# Nanobody edits against an Acinetobacter Tdi1 domain protein

A helical phenylalanine, with a proline and glutamines nearby, is the most distinctive residue of the site examined here. The target is a T6SS immunity protein Tdi1 domain-containing protein from Acinetobacter, and the binder is a 113-residue nanobody, numbered sequentially.

Target sequence: MAVFWLINPVDYEDILELCLKDTDFTQHDDFYVIARTAFGKLLVTSKETDSNLTIDIINMRIFPSINENRNFSEEDHMSSFLSTILIKGKKESIDAYDQNGKLLFDRCLTNLGELTEDQIYAFEPPAVLGGPQIIENMKKVDLFQYIPFVAQLDKFQVMLDISKEVDRLSIKPKS

Starting nanobody: QVQLQESGGGLVQPGGSLRLSCAASGTTVEESVLGWYRQAPGKERELVASIARYDYTYYAESVEGRFTISRDNVKNTLYLQMNSLKPEDTAMYYCRDHRSGSWGQGTQVTVSS

The two are predicted to dock like this:
Amino acid sequence: MAVFWLINPVDYEDILELCLKDTDFTQHDDFYVIARTAFGKLLVTSKETDSNLTIDIINMRIFPSINENRNFSEEDHMSSFLSTILIKGKKESIDAYDQNGKLLFDRCLTNLGELTEDQIYAFEPPAVLGGPQIIENMKKVDLFQYIPFVAQLDKFQVMLDISKEVDRLSIKPKS
Amino acid sequence: QVQLQESGGGLVQPGGSLRLSCAASGTTVEESVLGWYRQAPGKERELVASIARYDYTYYAESVEGRFTISRDNVKNTLYLQMNSLKPEDTAMYYCRDHRSGSWGQGTQVTVSS
Repeated sequence: MAVFWLINPVDYEDILELCLKDTDFTQHDDFYVIARTAFGKLLVTSKETDSNLTIDIINMRIFPSINENRNFSEEDHMSSFLSTILIKGKKESIDAYDQNGKLLFDRCLTNLGELTEDQIYAFEPPAVLGGPQIIENMKKVDLFQYIPFVAQLDKFQVMLDISKEVDRLSIKPKS
Repeated sequence: QVQLQESGGGLVQPGGSLRLSCAASGTTVEESVLGWYRQAPGKERELVASIARYDYTYYAESVEGRFTISRDNVKNTLYLQMNSLKPEDTAMYYCRDHRSGSWGQGTQVTVSS
């Protein structure tokens, strides 16, 4: 079951710029999109560092991570990132959940049919505008129209991968 | 500080047209994410259309193809061109600036024969 697409990074440059514009990542011009999911989640890697980003359009969140295999070439680095996402975080990385915690991909495929290269399944209205995250609100949309619009509606929240050590210290997240 | 003033509502027959205006101050329409919402009596407010930088737009399915959102950066004004109006478009229409959360006072649109 294919739930992601390898893409041409050039086609996604404007999208990425909009997603990162209010984050600290704008000071690292070497990020590029390598893949997207059926729900418009963007898989992003760096040319210069071992940093990766996963960008969740539905909830306006960015999940930074570190590639553990730093001795690889750029192509091996990208393949290692994709393997890590697909193996370790398969459901959370490539599918989406409705507001009751139920998976969406198979239901979207049944109800709406297959996606073209330029389409995603997306909530209408977008969740960031208060729309319920229910299957009845899922539509096929042009990702090059939908994502740039949604990316401007609010700031993306960077989700700190600060481990159990930080939780033990009771550090409050930046709001 | 962001202030929004709607105008252009009225009574129109089914199939008719109206253009709503939203004059903005305290923000620039070119740099803002602005939207039109509507609320019919007894219903929840719903997003009708929105526009962001670089003219990226969103339309609710119920109005797509009939309504057009636009802006005039010189006049600092947001517009909603409403064509092929139906009785179910009857509502109070509100302009919103999404970043500040500011609302206008609303303008009534009534579609009735």

All structures are computed, and every binding outcome is a prediction drawn from them rather than a measurement. Edits are always to the nanobody.

## Round 1: V33I + Y54F + Y58R

Val33 lies in CDR1, and Tyr54 and Tyr58 in CDR2. The starting design has no reliable pose, so their contacts are unknown. Predicted binding after these edits is worse than at the start. The variant also lacks a pose, leaving the decline unexplained.

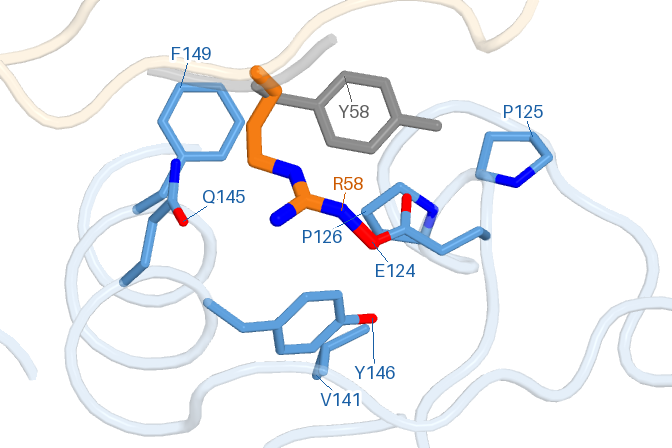
Y58R near target Glu124, Pro126 and Phe149, with the old side chain gray, the new one orange and target residues blue. These views use one predicted model apiece and draw its polar contacts as dashes; only those that persist from model to model count as bonds in the text.

## Round 2: S50W + R53Q + Y59S

These three CDR2 residues likewise have no assignable contacts. The edits make predicted binding weaker. No dependable pose emerges to show why, and the starting design stays.

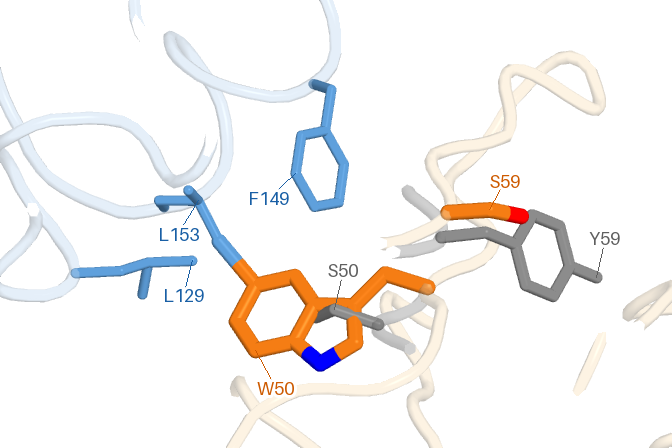
S50W and Y59S with target Leu129, Phe149 and Leu153.

## Round 3: Y59F

This edit removes the hydroxyl from Tyr59, whose contacts are unknown. Versus the starting design, Y59F is predicted to bind better, and it is kept. A pose now emerges, but Phe59 makes no consistent target contact, so any benefit is presumably indirect.

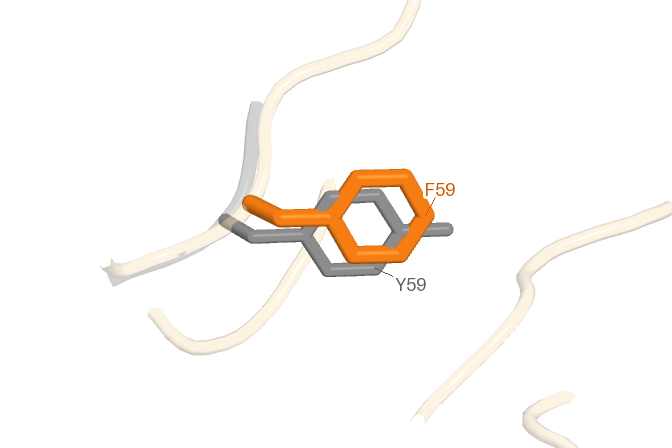
Y59F, with no target residue close enough to draw.

## Round 4: Y56K + Y58V + F59W

In CDR2, Tyr56 rests against target Pro148 and Phe149, Tyr58 meets Pro126 and Phe149, and Phe59 has no steady partner. The edits yield a binder expected to grip far less firmly than the best design so far. The pose becomes uncertain, perhaps because two rings beside Phe149 are removed together.

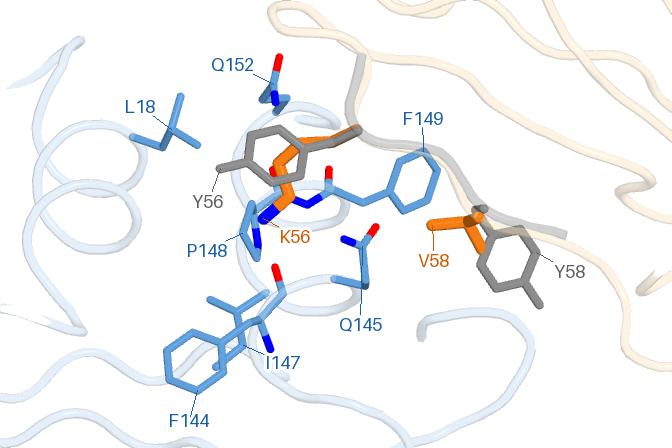
Y56K and Y58V with target Gln145, Pro148 and Phe149.

## Round 5: S50N

Ser50 sits against target Phe149. The S50N variant, set against the best design so far, is a far weaker binder in the model. It has no reliable pose, suggesting that a larger, polar amide fits poorly beside that ring.

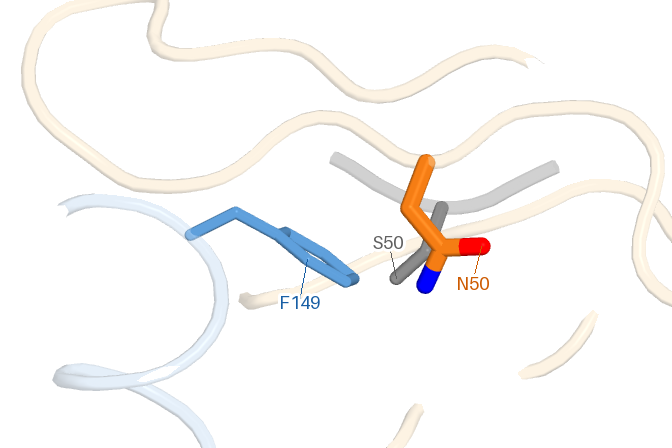
S50N with target Phe149.

## Round 6: V33S + T57L + Y58H

Val33 contacts target Gln152, Thr57 in CDR2 grazes Gln145 and Phe149, and Tyr58 meets Pro126 and Phe149. Computed binding after these edits is worse than that of the best design so far. The pose is unresolved. More polar residues at 33 and 58 may weaken packing, but no edit is isolated.

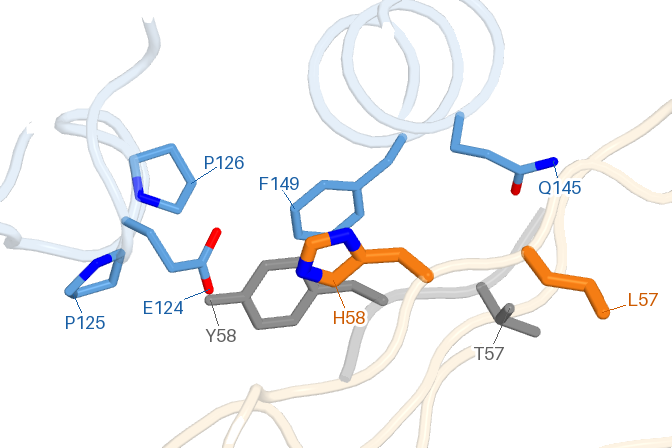
Y58H and T57L with target Pro126, Gln145 and Phe149.

## Round 7: R53L

Arg53 hydrogen-bonds through its backbone to target Gln152. R53L makes predicted binding far weaker, and the pose is lost. Leucine retains the backbone, so that contact does not explain the result. This position may prefer a polar side chain.

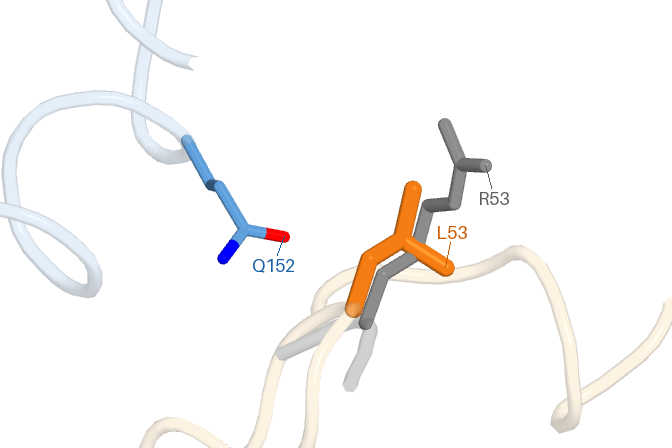
R53L with target Gln152.

## Round 8: Y58F

Tyr58 lies against target Pro126 and Phe149. Versus the best design so far, Y58F is predicted to bind worse. It has no dependable pose. Only the hydroxyl is removed, and no hydrogen bond was assigned to it, so the cause is unclear.

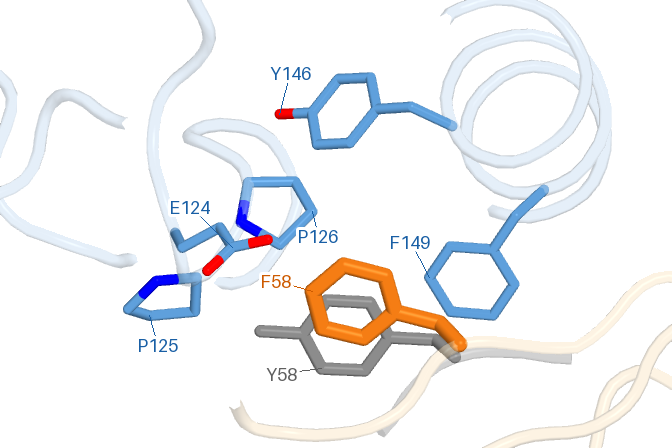
Y58F with target Glu124, Pro126 and Phe149.

## Round 9: V33A + R53N + Y58V

Val33 and the Arg53 backbone engage target Gln152, while Tyr58 meets Pro126 and Phe149. The edits yield a binder expected to grip more firmly than the best design so far, and all three carry forward.

In a shifted pose, Ala33 still touches Gln152. Asn53 keeps the backbone bond and adds packing and a second hydrogen bond to Gln152, while Val58 meets Glu124, Pro125 and Phe149. The binder's Leu47 reaches Pro125 and its Tyr54 bonds to the Gln145 backbone, though Ser50, Ala52 and Tyr56 each lose a contact. Shorter side chains and amide pairing plausibly improve the fit, but the credit is shared.

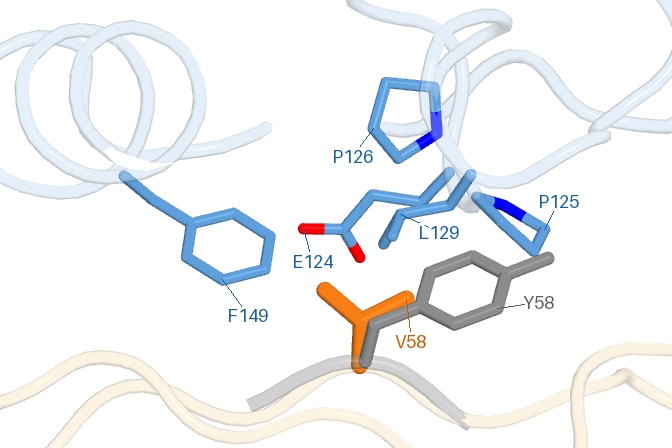
Y58V with target Glu124, Pro125 and Phe149.

## Round 10: E31L + D55G + G101N

Glu31 in CDR1, Asp55 in CDR2 and Gly101 in CDR3 have no consistent target contacts. This variant, set against the best design so far, is a far stronger binder in the model, and the edits are kept.

The pose moves again. Leu31 bonds through its backbone to target Gln152, while Gly55 and Asn101 have no steady partners. Ala33 gains Phe149 packing and a backbone bond to Gln152. Asn53 trades its backbone bond to Gln152 for a bond to the Gln145 backbone, and Leu47 loses Pro125 and Leu129. Removing two negative charges or reshaping the loops may explain the gain.

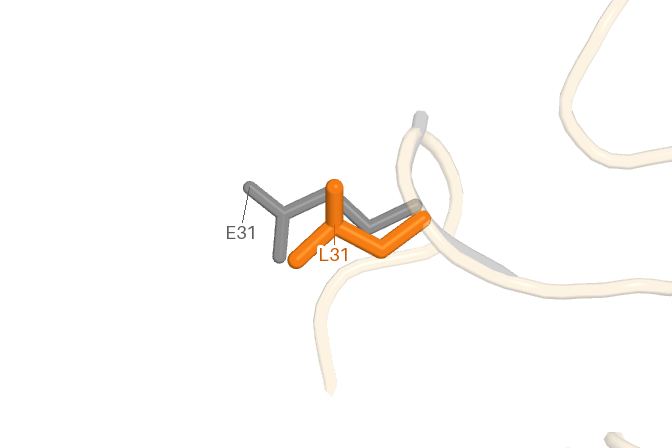
E31L, with no target residue near enough to draw.

## Round 11: A33L + Y54L + Y56F

Ala33 contacts target Phe149 and Gln152. Tyr54 bonds to Glu124 and lies against Gln145, Tyr146 and Phe149, while Tyr56 bonds to the Glu124 backbone and touches Pro125. Predicted binding after these edits is far worse than that of the best design so far. No reliable pose remains, possibly because both hydroxyls disappear as position 33 grows bulkier.

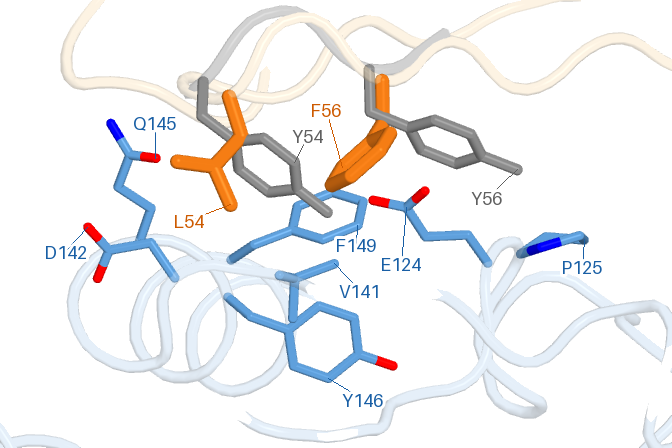
Y54L and Y56F with target Glu124, Tyr146 and Phe149.

## Round 12: L31K + Y54R + V58L

The Leu31 backbone bonds to target Gln152, Tyr54 spans Glu124 and the Phe149 helix, and Val58 brushes Pro125 and Leu129. The edits make computed binding far weaker, leaving the pose undefined. Arginine may be a poor substitute for a flat ring here, though its effect is not isolated.

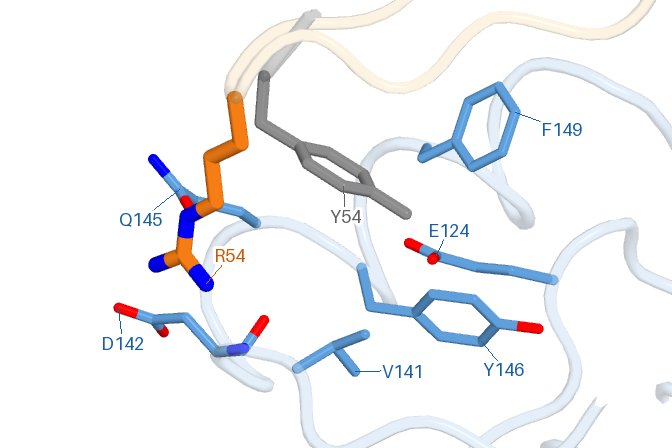
Y54R with target Glu124, Gln145 and Phe149.

## Round 13: E30R

Glu30 in CDR1 has no steady target partner. Versus the best design so far, E30R is predicted to bind better, and it is retained.

Arg30 also lacks a steady partner, but the pose shifts. Leu47 regains target Pro125 and Leu129, and Ser50 regains Phe149. Leu31 loses its Gln152 bond, and Asn53 loses Phe149 and its Gln145 bond. The charge reversal may act at a distance, since direct contacts do not explain the gain.

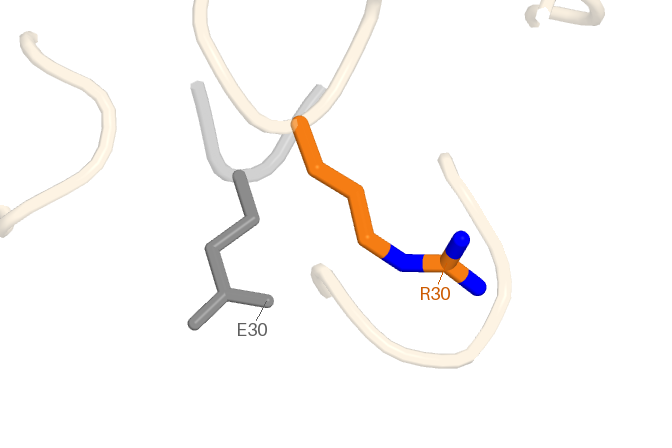
E30R, with no target residue within drawing range.

## Round 14: Y54F + H98L + R99W

Tyr54 now bonds to the backbone of target Gln145 and Phe149, and rests against both and Pro148. In CDR3, His98 contacts Leu129 and Leu153, and Arg99 grazes Lys21 and Gln152. The edits yield a binder expected to grip far less firmly than the best design so far.

Phe54 keeps the packing without the hydrogen bonds, Leu98 retains only Leu153, and Trp99 has no steady contact. Ala33 loses its Gln152 bond and Ser50 loses Phe149. The missing hydroxyl probably contributes, alongside the CDR3 changes.

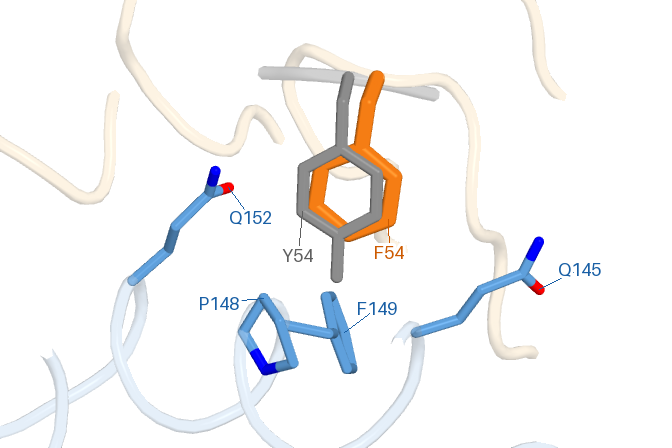
Y54F with target Gln145, Pro148 and Phe149.

## Round 15: S50T + Y54R + R99N

Ser50 touches target Phe149, Tyr54 bonds to the helix backbone, and Arg99 brushes Lys21 and Gln152. This variant, set against the best design so far, is a far weaker binder in the model. Thr50 adds Leu129 and Val58 gains Pro125, but Arg54 and Asn99 hold no steady contacts. Losing the tyrosine likely outweighs the extra packing.

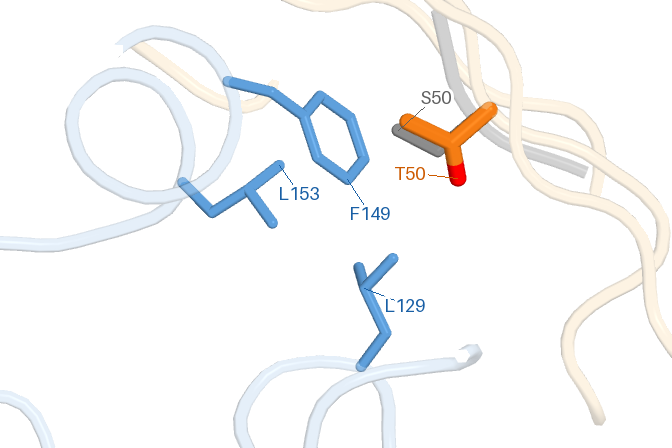
S50T with target Leu129, Phe149 and Leu153.

## Round 16: S32A + S50R + Y56T

Ser32 in CDR1 grazes target Gln152, and Ser50 touches Phe149. Tyr56 bonds to Glu124 and lies against Gln145, Tyr146 and Phe149. Predicted binding after these edits is far worse than that of the best design so far. The pose is lost, plausibly because Arg50 crowds a nonpolar patch and Thr56 cannot replace the ring.

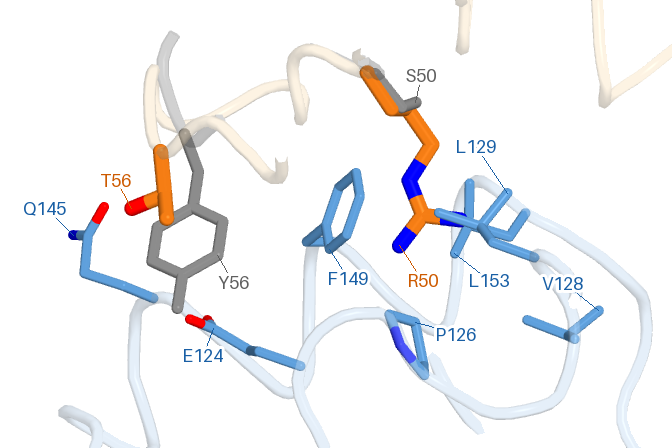
Y56T and S50R with target Glu124, Leu129 and Phe149.

## The final design

The overall best design comes from round 13 and carries E30R + E31L + V33A + R53N + D55G + Y58V + Y59F + G101N. It has a confidently modelled interface and is predicted to bind far better than the start.

Final nanobody: QVQLQESGGGLVQPGGSLRLSCAASGTTVRLSALGWYRQAPGKERELVASIANYGYTVFAESVEGRFTISRDNVKNTLYLQMNSLKPEDTAMYYCRDHRSNSWGQGTQVTVSS

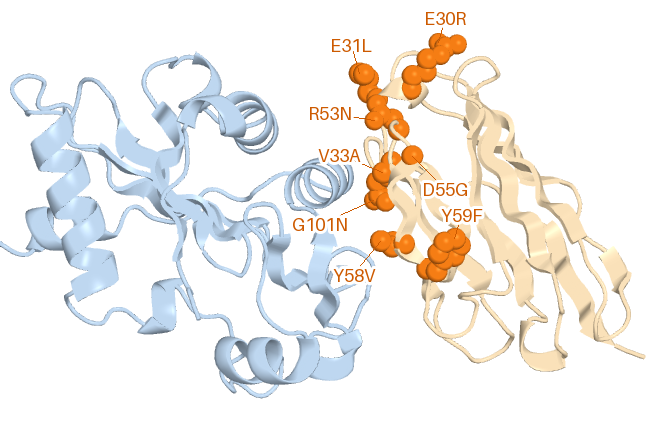
The final complex, with the target pale blue, the binder pale orange and side chains that differ from the start as orange spheres.

## What the target wants

The predictions favor surrounding target Phe149 with CDR2: small Ser50 and Ala52, compact Val58, and tyrosines at 54 and 56. The tyrosines combine ring packing with hydrogen bonds, Tyr54 to the helix backbone and Tyr56 to Glu124. Target Gln152 suits a small residue at 33 and a short amide at 53. At the edges, the binder's nonpolar Leu47 covers Pro125 and Leu129, its His98 meets Leu129 and Leu153, and its acidic Glu64 forms a salt bridge with Lys139.

The predictions also lean away from acidic residues at 30, 31 and 55, although only position 30 is tested alone. They disfavor enlarging Ser50, placing leucine at 53, and replacing Tyr54 or Tyr56, with the caveat that those tyrosines only ever change alongside other residues.